# Designing an antibody Fv against a Burkholderia Arm DNA-binding domain

A loop arginine stands out at this site on the Arm DNA-binding domain-containing protein from Burkholderia, since the starting antibody holds it by both charge and backbone. All structures and binding changes here are computed, and none is measured.

Target sequence: MSDSEKKQRAGKDALNFTKAAIEALPMPEKGWKYYYDTKVSGLAIGIGPSGVKTFILYRKVNRKPERIKIGRYPDLTVDKGDADINRQVYKMERHLSSLAA

Starting Fv: VH: QVQLQQPGAELVKPGASVKLSCKASGYTSTRDDMNWVKQRPGQGLEWIGNINLYYGNTNYNEKFKRKATLTVDTSSSTAYMQLSSLTSDDSAVYYCVRDYGGNFYFAYWGQGTLVTVSA VL: DIVMTQAAPSVSVTPGESVSISCRSSKSIVSDDFPAFLYWFLQRPGQSPQLLIYRISNRFSGVPDRFSGSGSGTAFTLRISRVEAEDVGVYYCLQDFEGPATFGAGTKLELK

This is the structural model for those sequences.
């Protein structure tokens, strides 16, 4: 039984997006592992086997699901005083609203 | 602990409108979605739509798009649903349901508001 | 719209035994590119629904490990082992893969 199978508790893939929490993410042996922001619905960070970390926004456009890459950590920051990720989510939300109109 | 406060009941006349409130308290994120769900007595659940509590983006079930209007007061973390042109078919319990981030969709349910439409 | 079908409107089970509740979607809602937007709820008599399982198989906080979810593609199952009296109520599945989000019609669990 893998360690991931033993940790089937609610909230294990929930993450408050802080610098410390993101930098502590385990690198998966293969494939990508996703962790979901505790604040913004549909916002996630994925980590690949190489340690590359990518922010993803899951939204619906015209009723269809969309998976939107919004940038990489640490190119996009998560610190409150330098909250590039929040700015990018805001820009994307406005863009998606214009497409749905 | 997250709490969603809804009024217990609303008695309204046919043809009128009603505005239902859902106020979040306790630890809350202002950037998740608030969903609204209808349940007629003895019946199943219908999703009406949602609104993002910070960005104000809405999504509606087409069935309810001419019936319901979702709004939010971001400063107070309060979501509203206005139901218009009320008929007896609108008599139901209306729940607000909050996501808890992108991980726990539909995680927290209010106690519901019973809307009764009577002449 | 994606239709969610719970073929059994009710199920009866002897306390202490196991039961499975099925839910099927009218199209595939599982994809490598997306989280699985499939959820299970329990509505006990006189109460609001409560979340049990999110993303097919993950138990929500405080949900006993005797509840488990599984499935893929269009077919999903909630399994309840060692059924207790507090498990009585109506169970609903929900998809939120495509809009509008849609519930199954519910399956009522009763004790024999």
């Amino acid at each position: 039984m893998s360690d991931s199978e033993k940790k089937q508790r609610a909230g294990k893939d929930a993450l408050n997006f802080t610098k410390a929490a993101i930098e502590a993410l385990p690198m998966p042996e293969k494939g990508w592992k996703y962790y979901y922001d505790t604040k913004v619905s549909g916002l996630a960070i994925g980590i690949g086997p190489s340690g590359v970390k990518t922010f993803i926004l899951y939204r619906k456009v015209n009723r269809k699901p969309e998976r939107i890459k919004i940038g990489r950590y640490p190119d996009l920051t998560v610190d409150k005083g330098d909250a590039d990720i929040n700015r990018q989510v805001y820009k994307m939300e406005r863009h998606l609203s214009s497409l749905a109109a | 602990q997250v709490q969603l406060q809804q009024p217990g009941a609303e008695l309204v006349k046919p043809g009128a409108s009603v505005k239902l409130s859902c106020k979040a308290s306790g630890y809350t994120s202002t950037r998740d979605d608030m969903n609204w769900v209808k349940q007629r007595p003895g019946q199943g659940l219908e999703w009406i739509g949602n609104i993002n509590l910070y960005y104000g983006n809405t999504n509606y079930n087409e069935k309810f798009k001419r019936k319901a209007t979702l709004t939010v007061d971001t400063s107070s973390s309060t979501a509203y649903m206005q139901l218009s042109s009320l008929t007896s078919d609108d008599s139901a319990v209306y729940y607000c349901v909050r996501d808890y981030g992108g991980n726990f969709y539909f995680a927290y349910w209010g106690q519901g508001t019973l809307v009764t439409v009577s002449a | 719209d994606i239709v969610m079908t719970q073929a059994a409107p009710s199920v009866s089970v002897t306390p202490g035994e196991s039961v499975s509740i099925s839910c099927r979607s009218s199209k595939s809602i599982v994809s490598d590119d997306f989280p699985a937007f499939l959820y299970w709820f329990l509505q006990r008599p006189g109460q609001s629904p409560q979340l049990l399982i999110y993303r097919i198989s993950n138990r929500f906080s405080g949900v006993p490990d005797r509840f488990s979810g599984s499935g893929s593609g269009t077919a999903f199952t909630l399994r309840i082992s060692r059924v207790e009296a507090e498990d009585v109520g109506v169970y609903y599945c929900l998809q939120d893969f495509e809009g509008p989000a849609t519930f199954g019609a519910g399956t009522k669990l009763e004790l024999k």

Numbering is sequential along each chain. Antibody residues are marked VH or VL, and all others belong to the target.

That arginine, R63, initially forms a salt bridge with VL D1 and hydrogen bonds with VL G99. VL D96 pairs with K60 and VL R55 with D13, while VL F34 and P35 cover a strand surface including Y58. VH Y55 rests against helical Y90 and E93. Each variant is compared with the parent, the best design so far.

1. What follows from VH R31G, VL F60G and VL G99A? Binding is predicted to diminish sharply. No reliable pose emerges. VH R31 only grazes N86 and VL F60 has no stable partner, but VL G99, in CDR-L3, hydrogen-bonds to R63 through its backbone. An added methyl might disturb that fit, though the replacements are not tested separately.

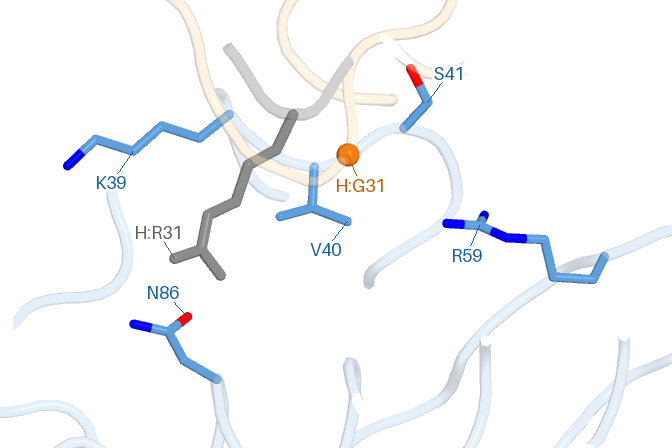
VH R31G near K39, S41 and N86, with the old side chain gray, the new one orange and target residues blue. In every panel, a dashed line is a polar contact in that particular model; the text counts only contacts that most of the models share.

2. How does the Fv fare with VL P35F, F60K and F97M? It is expected to be a much weaker binder, with no dependable pose. In the parent, VL P35 of CDR-L1 nestles against Y36 and Y58, and VL F97 lies on P65. Both contacts pair proline with an aromatic ring, a fit the replacements may spoil.

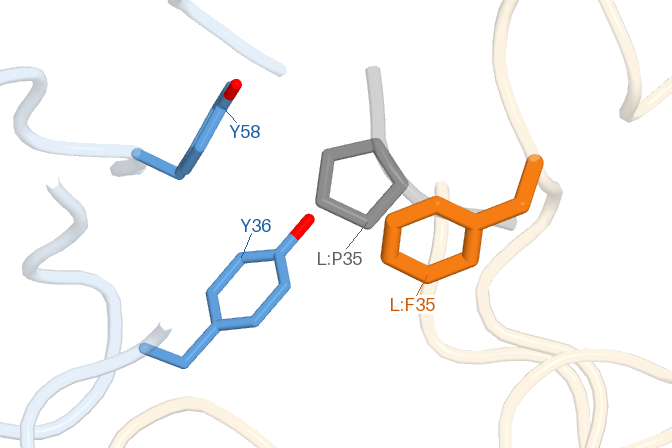
VL P35F beside Y36 and Y58.

3. What about VH D33A with VL R55Q and R59Y? These are predicted to diminish binding greatly, and the pose becomes uncertain. VL R55, in CDR-L2, pairs with D13 and leans on Y36. Neutral glutamine cannot keep the salt bridge, a plausible cost, as the other two positions make little or no contact.

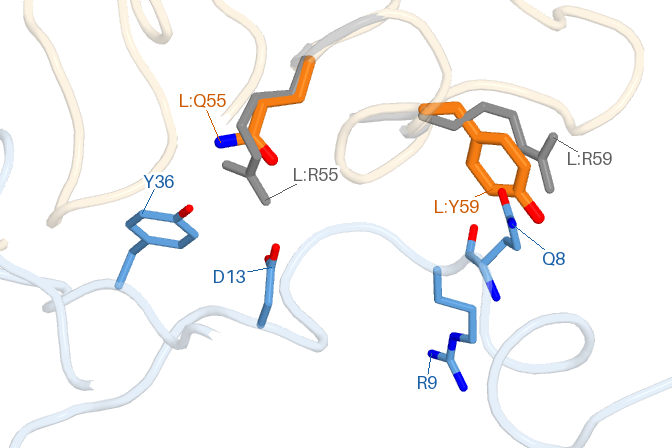
VL R55Q and R59Y with Q8, R9, D13 and Y36.

4. What do VH D32Y and VL F37Y do? Together they are predicted to boost binding. In CDR-H1, VH D32 only brushes K39 and S41, whereas tyrosine lies against K39 and hydrogen-bonds to the T38 backbone. VL Y37 gains a light touch on Y58, and VL E98 meets K64. The added contact may explain the gain, and this variant becomes the parent.

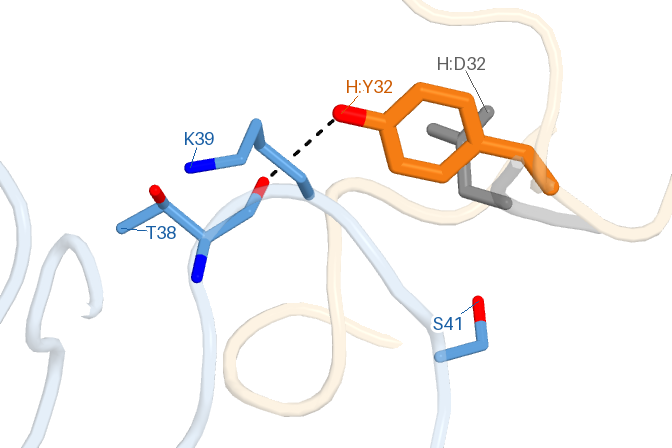
VH D32Y beside T38, K39 and S41.

5. How do VH S29F, N57S and D99Y compare? A far weaker binder is expected, and its placement is unresolved. VH S29 hydrogen-bonds to the K39 backbone and VH D99 to S41, while VH N57 skims E93 and S97. Two bulky rings may unsettle this polar edge, but neither can be blamed alone.

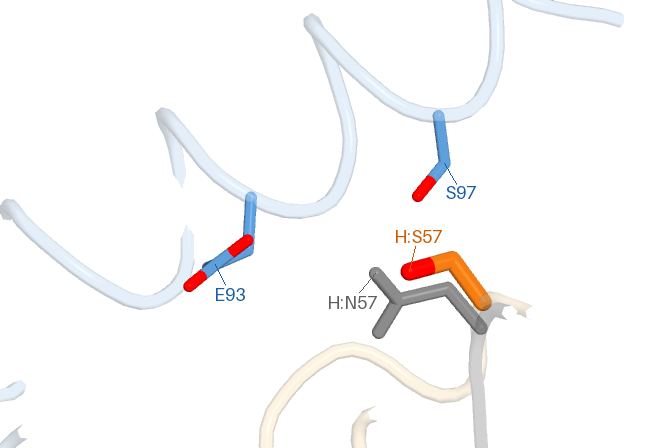
VH N57S near E93 and S97.

6. What happens with VL S61R and P100E? Predicted binding diminishes steeply, leaving no trustworthy pose. VL S61, in CDR-L2, sits against R9 and bonds to its backbone, so arginine could bring crowding and repulsion. VL P100 hardly reaches R63 but may help shape CDR-L3.

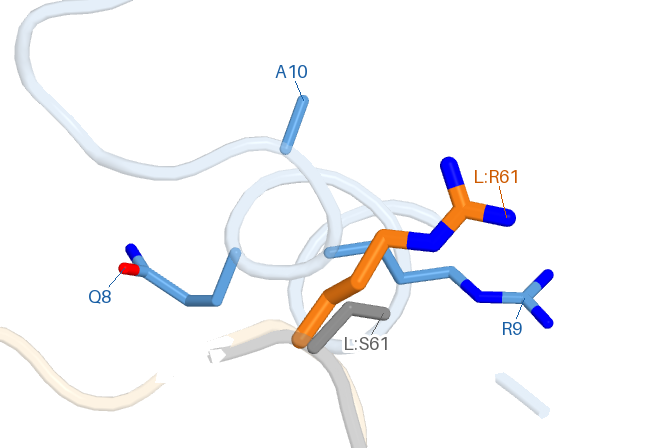
VL S61R beside Q8, R9 and A10.

7. What is the effect of VH G101L with VL P35R? The pair is predicted to diminish binding severely, and no clear pose is found. VH G101, in CDR-H3, only skirts D37, T38 and S41. VL P35 fits against Y36 and Y58, and a second failed variant at this position suggests, without proving, that its compact ring matters.

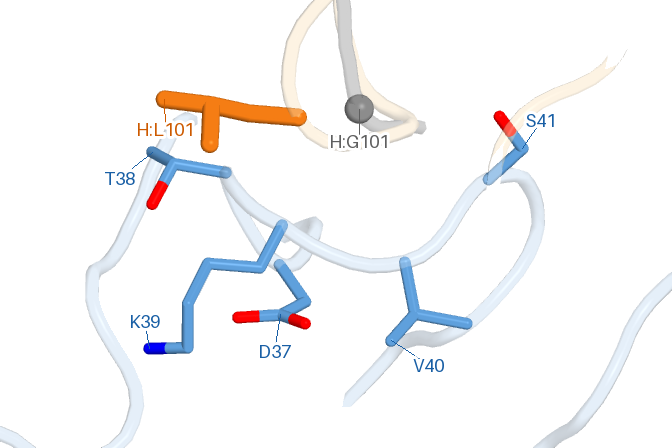
VH G101L beside the D37 to S41 stretch.

8. Where do VH G101N, VH N103W and VL D96E lead? The Fv is expected to bind far more weakly, without a settled pose. Both VH positions touch the target only lightly, though tryptophan adds considerable bulk. VL D96 holds K60 through a salt bridge and a backbone hydrogen bond. Glutamate keeps the charge, but its extra length may misplace it.

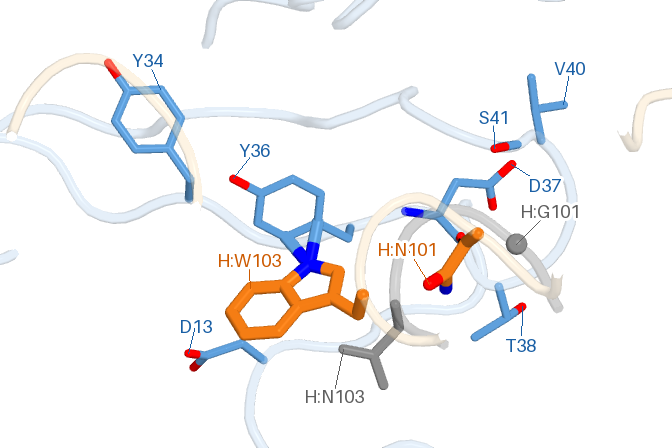
VH N103W and G101N near D13, Y36, D37 and S41.

9. What comes of VH R31T with VL Y37V and S61G? Predicted binding is essentially unchanged, so the parent stays. VH T31 trades arginine's contacts with V40 and N86 for a hydrogen bond to the K39 backbone. VL V37 leaves Y58, VL G61 loses the bond to R9, and VL D33 and F34 release R67. The new bond may offset these losses, or they may matter little.

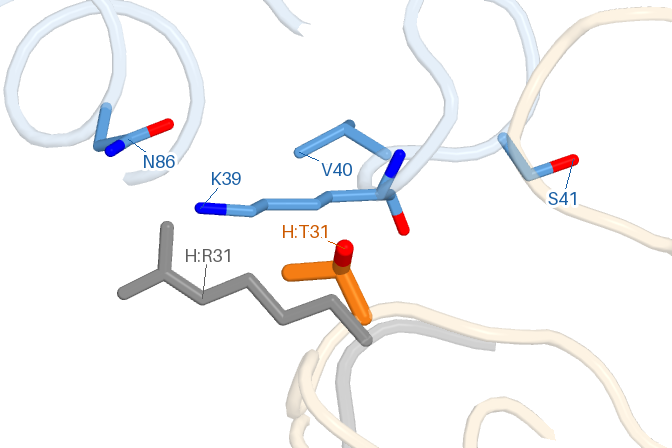
VH R31T with K39, V40, S41 and N86.

10. How about VH Y32D, VH G101R and VL F34H? This is expected to be a stronger binder, and it becomes the parent. The pose shifts. Restoring VH D32 gives up the T38 bond and K39 contact, but VH R101 now lies along K39, presumably through its hydrocarbon stretch. VL H34 merely grazes Y58, where phenylalanine also covered P65 to R67. Elsewhere, VH G102 loses its D37 bond, VH R31 moves from V40 to Y90 and a salt bridge with E93, and framework VH W47 meets R63. A like-charge encounter between VL K27 and K64 disappears. The gain may come from this overall reseating.

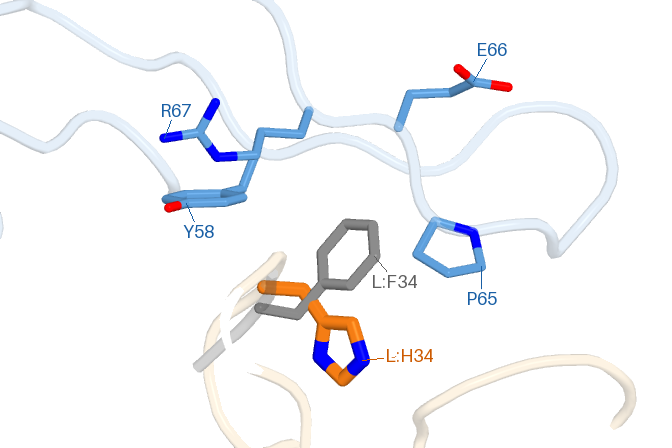
VL F34H with Y58, P65, E66 and R67.

11. What results from VH Y100K, VH Y105T and VL R55P? They are predicted to diminish binding markedly, and no pose is convincing. In CDR-H3, VH Y100 rests on E5 and VH Y105 bonds to the G42 backbone, probably beyond threonine's reach. VL P55 cannot pair with D13 and may also distort its loop.

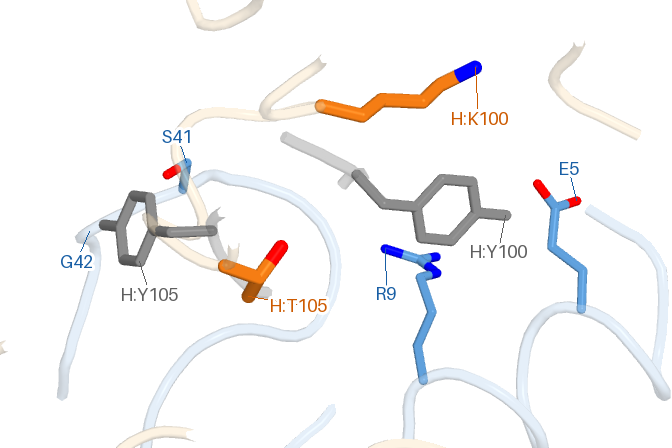
VH Y100K and Y105T with E5, R9, S41 and G42.

12. What do VH Y27P, VH Y100L and VL S61D bring? A much weaker binder is expected. Both VH positions lose E5, the leucine just brushing S41, and VL D61 loses serine's contact with Q8. The pose shifts, breaking the hydrogen bonds from VH Y55 to E93 and VH N57 to S97. Some of the cost may therefore arise at the helix, away from the replacements.

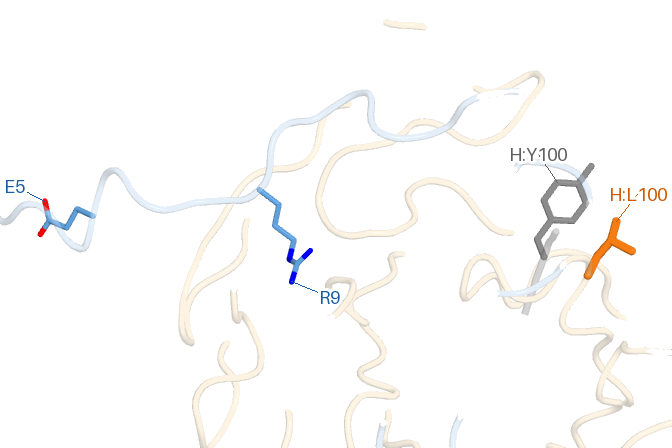
VH Y100L with E5 and R9.

13. How does the Fv respond to VH Y54N, N57R and R101H? Binding is predicted to diminish heavily. In CDR-H2, VH N54 loses tyrosine's packing and hydrogen bond with Y90, and VH R57 exchanges S97 for A100. VH H101 moves from K39 to R59. In the shifted pose, VH R31 leaves Y90 and VH Y55 leaves E93. A new bond from VL N58 to D13 apparently cannot repay the looser hold on the helix.

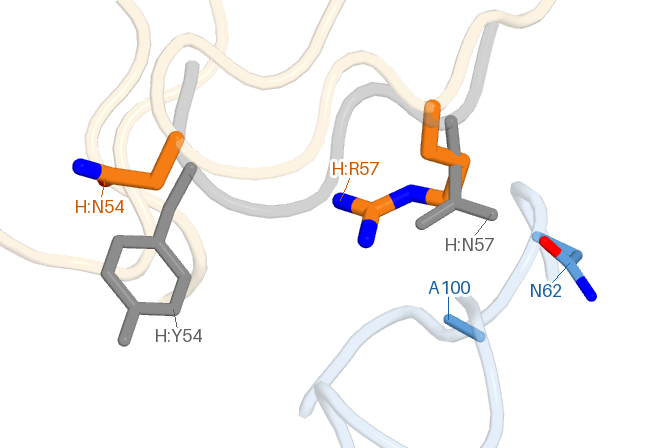
VH N57R and Y54N with N62 and A100.

14. What changes with VH S29F, Y55W and N103P? The trio is predicted to boost binding, making this the parent. In CDR-H2, VH W55 keeps tyrosine's contacts with Y90, E93, R94 and S97, including the E93 hydrogen bond. VH position 29 has no stable contact before or after, and VH P103 gives up Y36 and bonds to the D37 and G42 backbones. The contacts do not explain the gain, though a broader ring or stiffer CDR-H3 might.

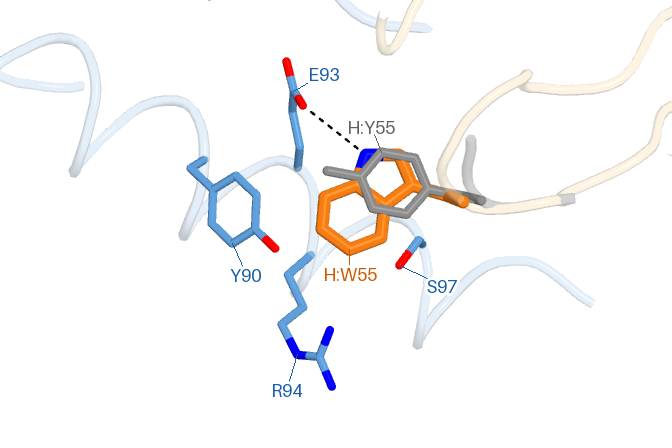
VH Y55W against Y90, E93, R94 and S97.

15. What is the outcome of VH W55E with VL D33Y? The variant is expected to be a far weaker binder, with its pose in doubt. Glutamate removes the ring that spans the helix and would put negative charge near E93. That seems the likelier cause, since VL D33 only skims Y58 and R67.

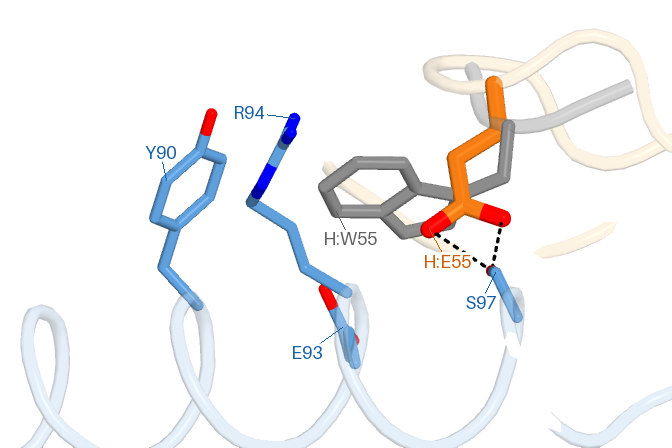
VH W55E with Y90, E93, R94 and S97.

16. How do VH N57S, VH F104I and VL N58D perform? Predicted binding diminishes substantially. The shorter VH S57 loses asparagine's bond to the S97 backbone, VH I104 gains A10, and VL D58 only grazes K12. As the pose shifts, VH W55 loses its E93 bond, and VH W47 and N59 leave R63. These losses seem to outweigh new contacts from VH P103 to Y36 and VL E98 to K64.

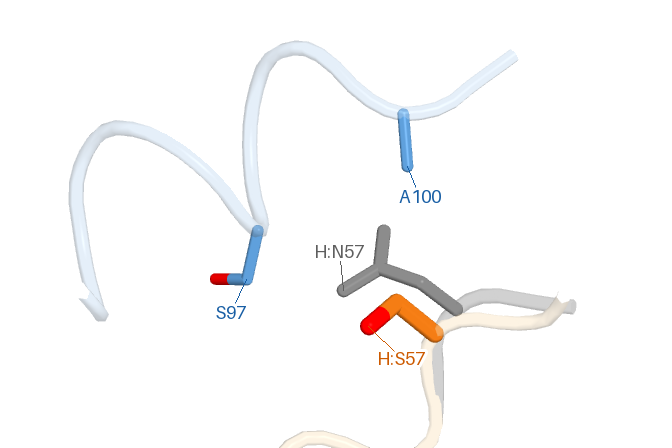
VH N57S beside S97 and A100.

The best design is variant 14, expected to be a far stronger binder than the start, with a confidently modelled interface. It carries VH S29F, Y55W, G101R and N103P, plus VL F34H and F37Y.

Final Fv: VH: QVQLQQPGAELVKPGASVKLSCKASGYTFTRDDMNWVKQRPGQGLEWIGNINLYWGNTNYNEKFKRKATLTVDTSSSTAYMQLSSLTSDDSAVYYCVRDYRGPFYFAYWGQGTLVTVSA VL: DIVMTQAAPSVSVTPGESVSISCRSSKSIVSDDHPAYLYWFLQRPGQSPQLLIYRISNRFSGVPDRFSGSGSGTAFTLRISRVEAEDVGVYYCLQDFEGPATFGAGTKLELK

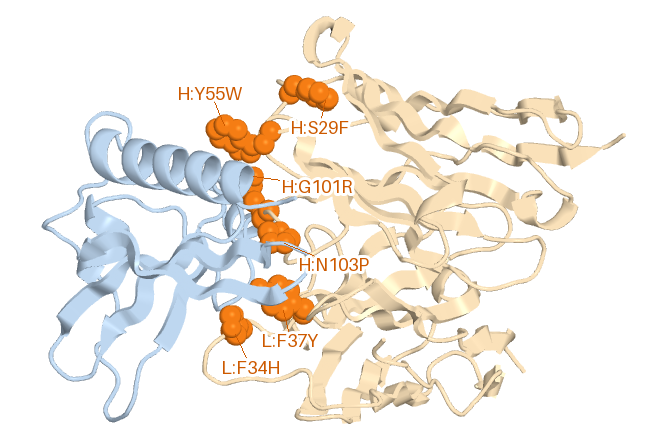
The final complex, with the target pale blue, the Fv pale orange and side chains that differ from the start as orange spheres.

What does this target want? Because replacements come in groups, the preferences are inferences. On the helix, the predictions favor hydrogen-bonding aromatics at VH 54 and 55 against Y90 and E93, arginine at VH 31 to pair with E93, and asparagine at VH 57 for the S97 backbone.

Around K60 and R63, they favor aspartate at VL 96 for both positive charges, glycine at VL 99 for backbone bonding, and VH W47 and N59 against R63. The strands suit rings, with VL P35 on Y36 and Y58, and VL H34 and F97 on P65. VL R55 supplies the positive partner for D13, and VH R101 lies along K39.

The predictions discourage an acid at VH 55, large side chains at VL 35, loss of the charge at VL 55, and combinations that pull CDR-H2 away from the helix.